The target is an ABM domain-containing protein from Bacteroidota.

Target sequence: MFVRIVKMSFHPEKIEAFLFNFNEKKEFIRKSAGCRLLELYRDKTNPSIFFTYSYWDTEQDLENYRNSDLFKGVWAKTKVLFNDKPQAWSLDKLTSLP

Starting minibinder sequence: QYLTARQWNLILFLYVMIMNIYEDIAALLKKAGASKELIKYYEDKAERAFKGMEDAVRASEEQMERLKNQ

Modelled complex:
Amino acid sequence: MFVRIVKMSFHPEKIEAFLFNFNEKKEFIRKSAGCRLLELYRDKTNPSIFFTYSYWDTEQDLENYRNSDLFKGVWAKTKVLFNDKPQAWSLDKLTSLP
Amino acid sequence: QYLTARQWNLILFLYVMIMNIYEDIAALLKKAGASKELIKYYEDKAERAFKGMEDAVRASEEQMERLKNQ
């Protein structure tokens, strides 16, 4: 199991469209094979910056999702709303303290 | 005339909703075994809505530039 983080940034007048699309699709994304967690975060200082934080069982599970019609549809609508190039990281969890 | 950020958000929100509706209709018709012509009719509607969304994004950005230059 590893962590996927995606950073996204939007023009202020496009944020509601992003949130609507994400909220419509989030449960389908969460039910993707190998997905164990899905969270959306907004930067406290810059309200245009958002992060998704997700757990995936394997890199293949993430790759299968990223090649799915679900991902392609969500991403096509989301990427036209960006004000800057998105960034993504796939991370091993080295430490976890409750 | 200029639109507010809230009005731009509403326009883009509505485009996403329209696209999702047509995509969902097309997907359900595929599952039901509908004709390729009927499925394509709704796929084309979704594509036209996406093009409208791209145009609206461009228009909002053009307005923002005009406001910066005032």

Every structure and outcome here is a computer prediction, with nothing measured in a lab.

The first design carries E61D, in the binder's second helix, and scores far above the starting sequence. Glutamate and aspartate both form a salt bridge with the target's K14, though the aspartate also lies near the like-charged target E13. Elsewhere, binder S60 gains a hydrogen bond to E13, and binder V57 leaves K14. The shorter acid may let this end of the helix settle more favorably while keeping its charge pair. This design becomes the template, the best sequence so far, on which the next mutation is made.

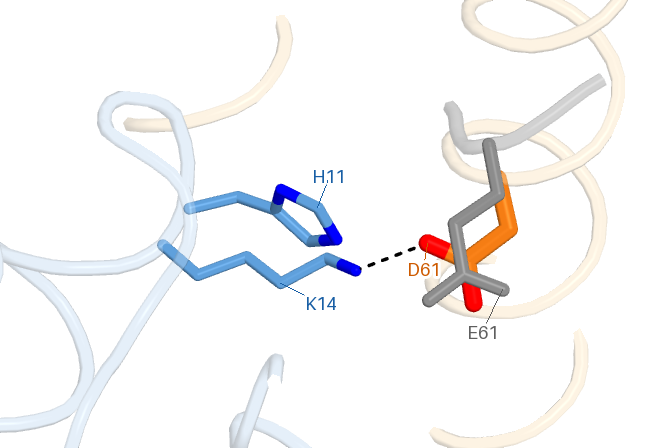
E61D is shown with the old side chain in gray, the new one in orange, and target residues H11 and K14 in blue. The close-ups each come from a single predicted structure, whose polar contacts are dashed; the discussion ignores those that don't recur across predictions.

M17N, in the binder's first helix, gives a predicted loss. Asparagine still lies against the target's F20, as methionine does, but a small polar amide is probably a poorer partner for an aromatic ring. Binder N20 also loses its hydrogen bond to target N21, while binder N9 adds one to the backbone of target E13. The template keeps M17.

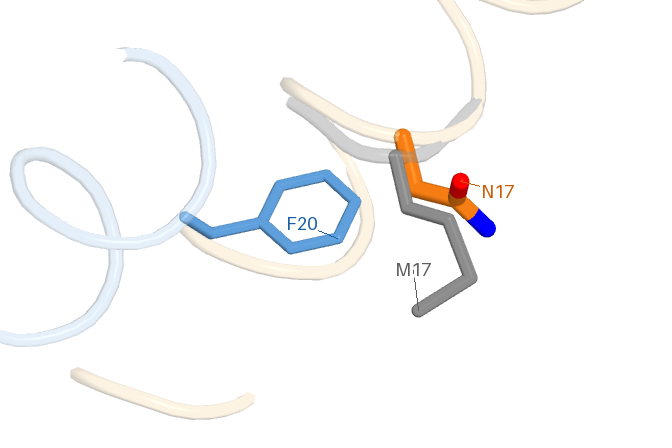
M17N is shown beside the target's F20.

With N20T, a turn further along the first helix, predicted affinity decreases sharply. The template's asparagine hydrogen-bonds to the target's N21 and K77, whereas the threonine design cannot be placed reliably on the target. Threonine is polar too, but its hydroxyl sits closer to the backbone and may not reach those partners.

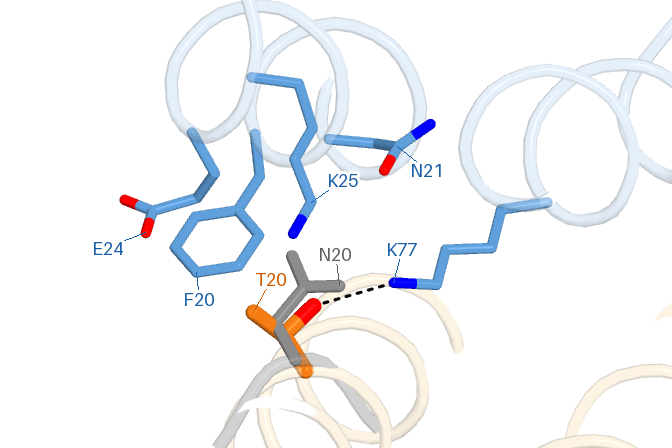
N20T appears with target residues F20, N21, E24, K25 and K77.

E23A, also in the first helix, scores far below the template. The glutamate forms a salt bridge with the target's K77, and with alanine in its place the prediction finds no dependable binding arrangement. This suggests that the charge pair helps anchor this end of the helix.

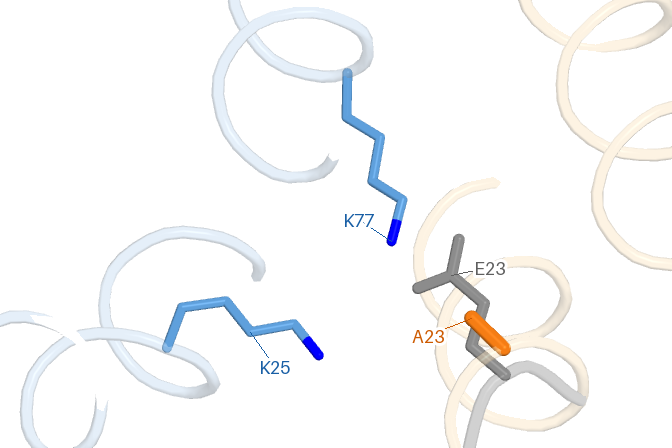
E23A is drawn with K25 and K77 of the target.

N20H lowers predicted affinity. Histidine keeps the asparagine's hydrogen bond to target N21 and rests against target F20, N21, E24 and K25, but gives up the bond to K77. Further down the helix, binder N9 loses backbone hydrogen bonds with target P12, E13 and K14, although it gains a bond to E16. The ring may nudge the helix out of place, at a cost that the added packing does not repay.

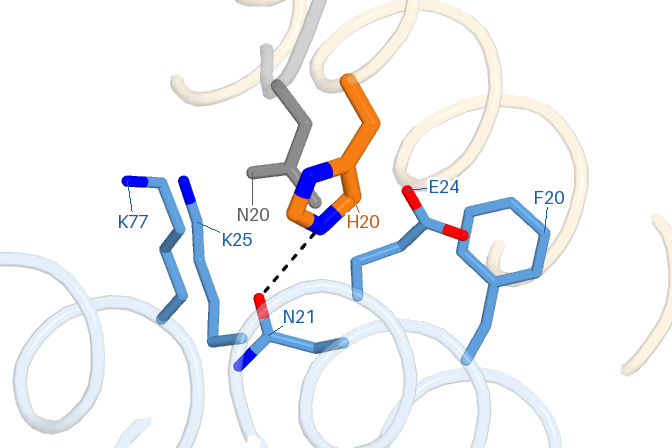
N20H is shown among the target's F20, N21, E24, K25 and K77.

In the second helix, S60N brings a predicted loss. The serine hydroxyl hydrogen-bonds to the target's E13, while asparagine only leans against that residue. An amide can donate hydrogen bonds as well, so the likely problem is its length and geometry.

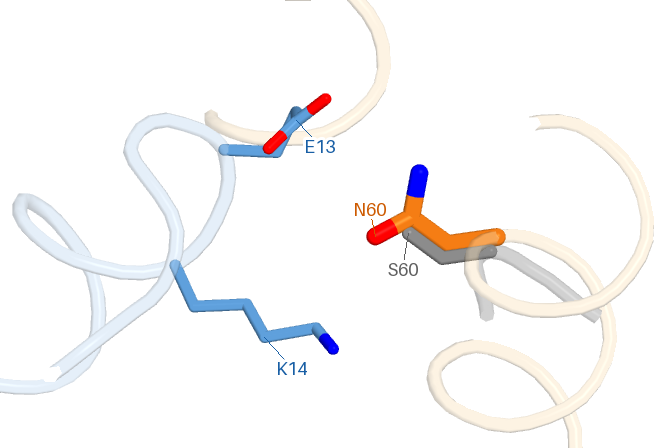
S60N is drawn next to target residues E13 and K14.

The N20Y design shows a large predicted loss. Like histidine, tyrosine bonds to target N21 and spreads over its neighbors, and it touches target K77 without the asparagine's hydrogen bond. Binder N9 again loses bonds to the target backbone, here at P12, K14 and I15. Together, threonine, histidine and tyrosine suggest that this position needs a group long enough to bridge N21 and K77, yet compact enough to leave the helix undisturbed.

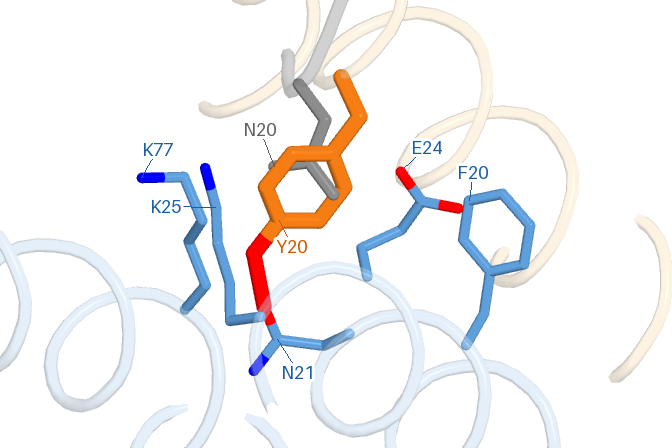
N20Y appears alongside F20, N21, E24, K25 and K77 of the target.

N9S, early in the first helix, increases predicted affinity. Asparagine hydrogen-bonds to the target backbone from P12 through E16, whereas serine simply rests on target E13. On the second helix, binder V57 now meets target K14 and V80, and binder E54 also reaches V80. The smaller residue may let the binder as a whole seat better, so a rich local network of hydrogen bonds is no guarantee of the best fit. N9S joins the template.

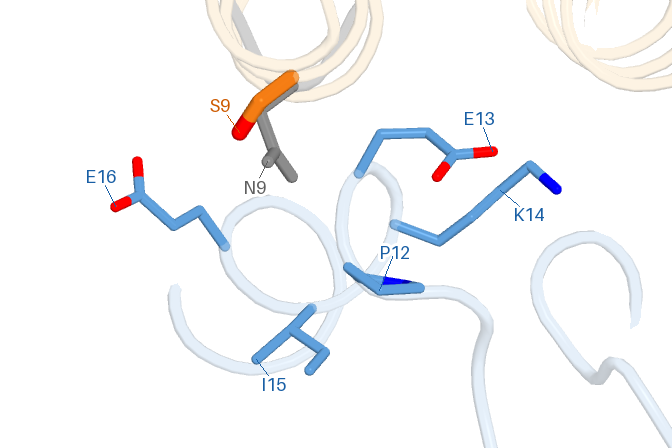
N9S is shown with the target's P12, E13, K14, I15 and E16.

R6Y, near the start of the first helix, scores far below the template. The arginine has no consistent contact with the target, yet the tyrosine design yields no trustworthy model of the complex. The contacts do not explain this result.

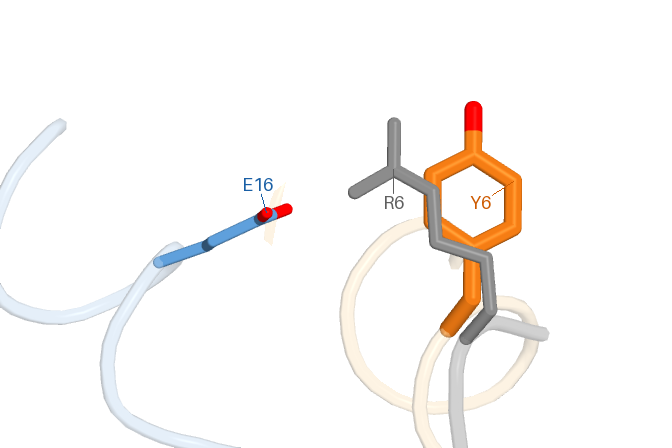
R6Y is drawn with target residue E16.

M19I, in the first helix, produces a predicted gain. Both side chains lie against the target's K77. Binder F50 now touches that lysine too, while binder E54 and V57 ease away from target V80. Lysine has a long hydrocarbon stem beneath its charge, and the more rigid isoleucine may cradle it well while leaving room for F50. The mutation is carried forward.

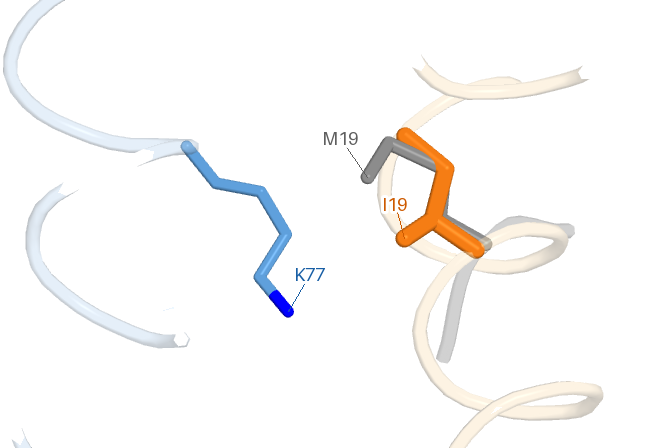
M19I appears beside the target's K77.

Predicted affinity falls steeply with V16K, in the middle of the first helix. Valine nestles against the target's F20 and N21, and the lysine design has no well-defined position on the target. A long, charged side chain is probably hard to accommodate where a small nonpolar one fits closely.

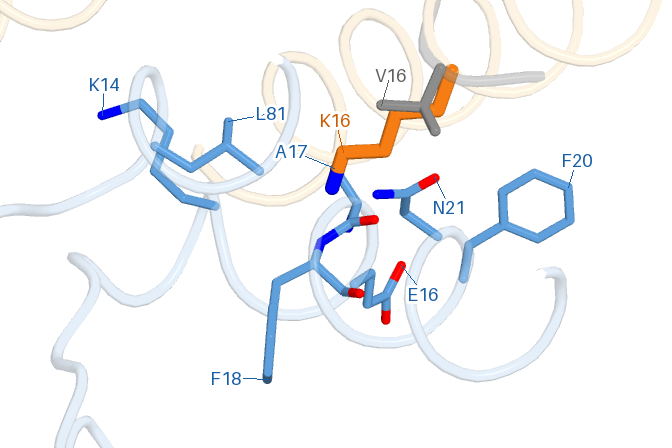
V16K is overlaid on the template's pose, with target residues K14, E16, A17, F18, F20, N21 and L81.

E54R, in the second helix, scores below the template. Glutamate only grazes the target's V80. Arginine makes fuller contact with it, but binder V57 loses its contact with target K14. Valine offers nothing to pair with a positive charge, so the exchange may be a poor one.

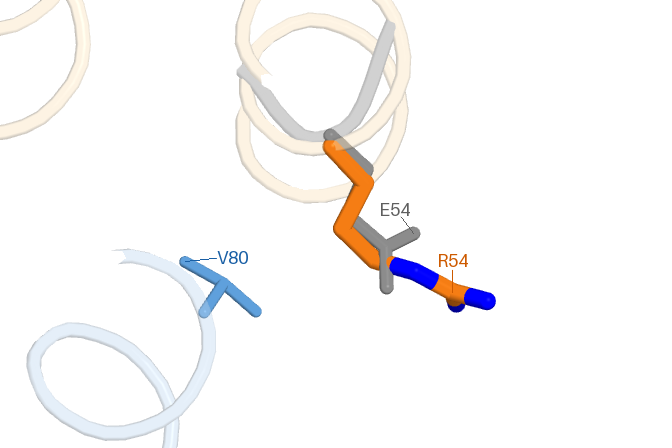
E54R is shown next to V80 of the target.

For F50I, a turn earlier in the same helix, the outcome is a predicted loss. The phenylalanine ring covers the target's A76 and K77, while isoleucine just brushes A76. Binder E54 gains contact with target V80, but binder N20 loses its hydrogen bond to target N21. Hydrophobic character alone seems insufficient here without the ring's reach and breadth.

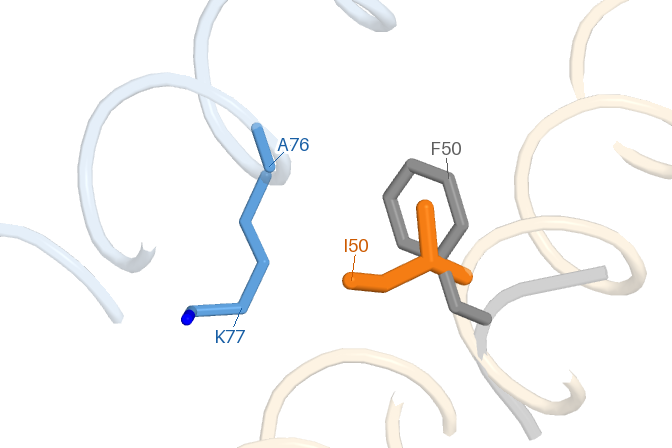
F50I is drawn with the target's A76 and K77.

M64Y, late in the second helix, scores about level with the template. Methionine makes only glancing contact with target E13, and tyrosine lies against H11 in a target loop. This contact at the rim of the interface appears to add little, and the template keeps M64.

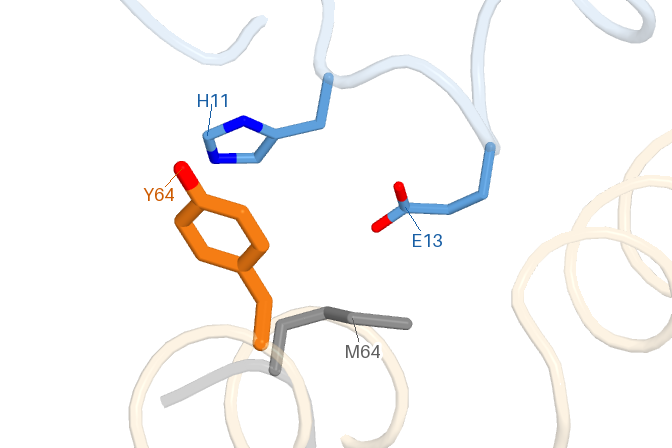
M64Y appears with target residues H11 and E13.

V57L, in the second helix, causes a large decrease in predicted affinity. Valine touches the target's K14, and leucine reaches both K14 and V80. However, binder M53 shifts from target V80 and L81 to K77, and binder W8 comes off target E13. Even a modest increase in size seems able to displace a neighbor from its hydrophobic patch.

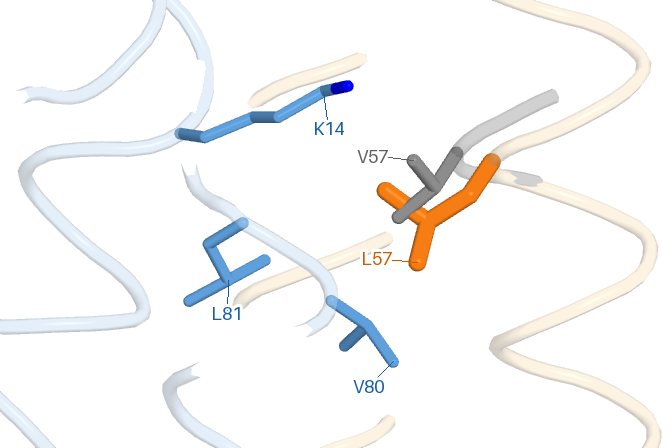
V57L is shown with K14, V80 and L81 of the target.

At the same position, V57W scores far below the template. Where valine sits against target K14, tryptophan leaves the binder's placement too uncertain for contacts to be read. As with leucine, the simplest inference is that there is little room for a larger side chain.

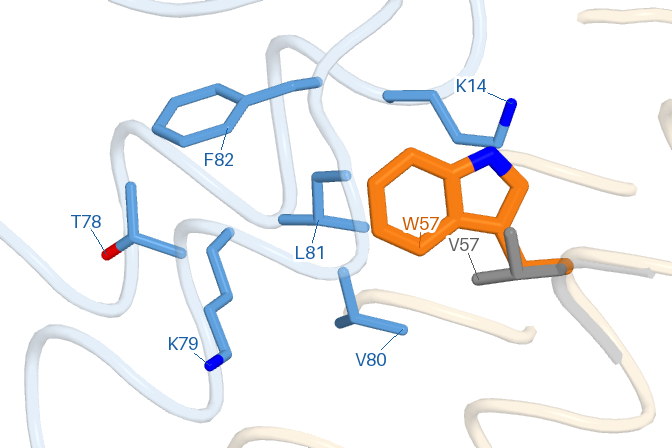
V57W is overlaid on the template's pose, with the target's K14, T78, K79, V80, L81 and F82.

In the first helix, L12Y leads to a predicted loss. Leucine lies along target K14, and tyrosine extends that contact to E13, whose backbone also gains a hydrogen bond from binder S9. Meanwhile, binder M53 loses target L81 and picks up K77. The bulkier ring may disturb the way the two helices share the target surface.

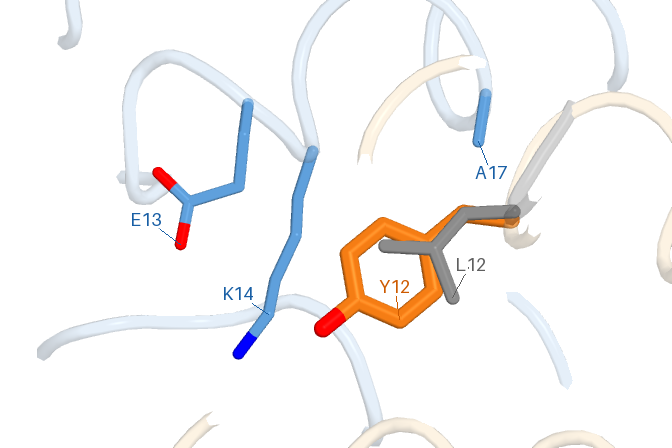
L12Y is drawn beside target residues E13, K14 and A17.

The neighboring mutation F13V scores above the template. Phenylalanine contacts only the target's F20, whereas valine fits against E16, A17 and F20, with no other contacts changing. The compact, branched side chain probably sits more snugly on the target helix than the ring does. F13V is taken into the template.

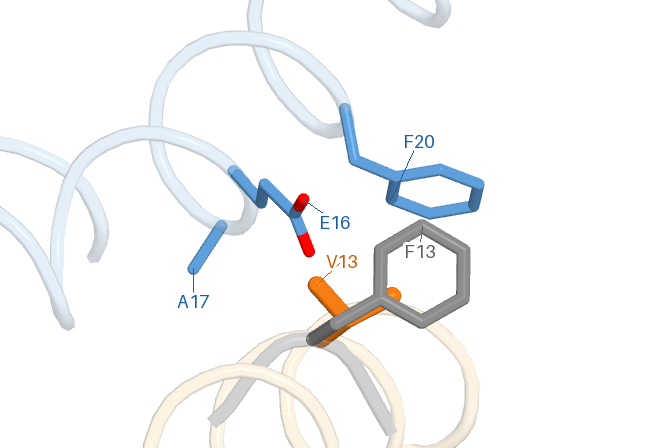
F13V appears with the target's E16, A17 and F20.

With M53W, in the second helix, predicted affinity decreases. Tryptophan keeps methionine's contacts with target V80 and L81 and adds A17 and K77. However, binder N20 loses its hydrogen bond to K77, and binder F50 loses contact with V80. The rigid indole may crowd a site to which flexible methionine can adapt, and M53 stays.

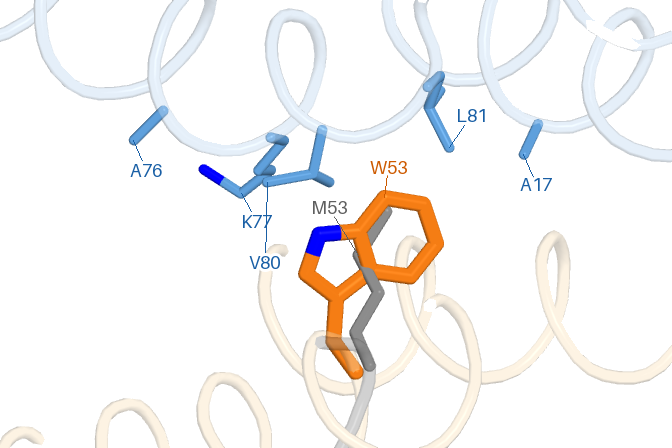
M53W is shown among target residues A17, A76, K77, V80 and L81.

The best design overall combines E61D, N9S, M19I and F13V. It scores far above the starting sequence, and its interface is predicted with confidence.

Final sequence: QYLTARQWSLILVLYVMIINIYEDIAALLKKAGASKELIKYYEDKAERAFKGMEDAVRASDEQMERLKNQ

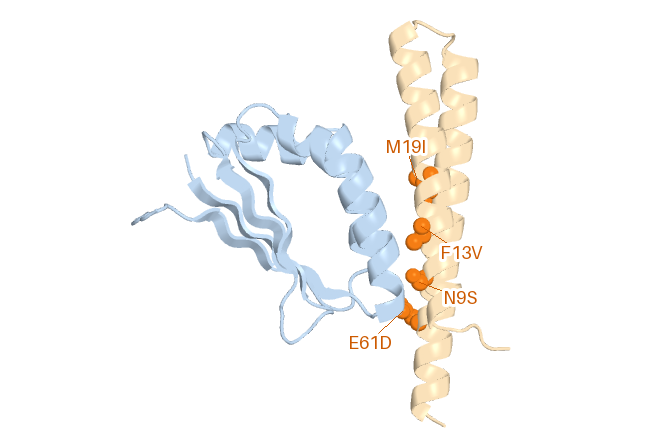
The whole final complex is shown with the target in pale blue, the binder in pale orange, and the side chains that differ from the start as orange spheres.

The predictions favor a binder built around two target lysines, each given a polar partner for its charge and nonpolar neighbors for its stem. At target K77, that means an acid at binder position 23, isoleucine at 19, phenylalanine at 50, and asparagine at 20, which in the final model also hydrogen-bonds to target N21 and E24. At target K14, it means the short acid D61, with L12 and V57 alongside. Binder S60 supplies a hydrogen bond to target E13. In the final model, binder W8 also rests on E13 and binder D24 pairs with target K25, though neither position is tested by mutation.

Between the lysines, the predictions favor nonpolar side chains of modest size: binder V13, V16 and M17 around the target's F20, and flexible M53 on the target's V80 and L81. A small serine is preferred to asparagine at binder position 9, and R6 is best retained, although its role is unexplained.

They disfavor extra bulk at binder positions 12, 20, 53, 57 and 60, lysine at 16, arginine at 54, a polar amide at 17, and shorter side chains at 20, 23 and 50. Several larger residues touch more of the target and still score lower, so each mutation is best judged by what happens across the whole interface.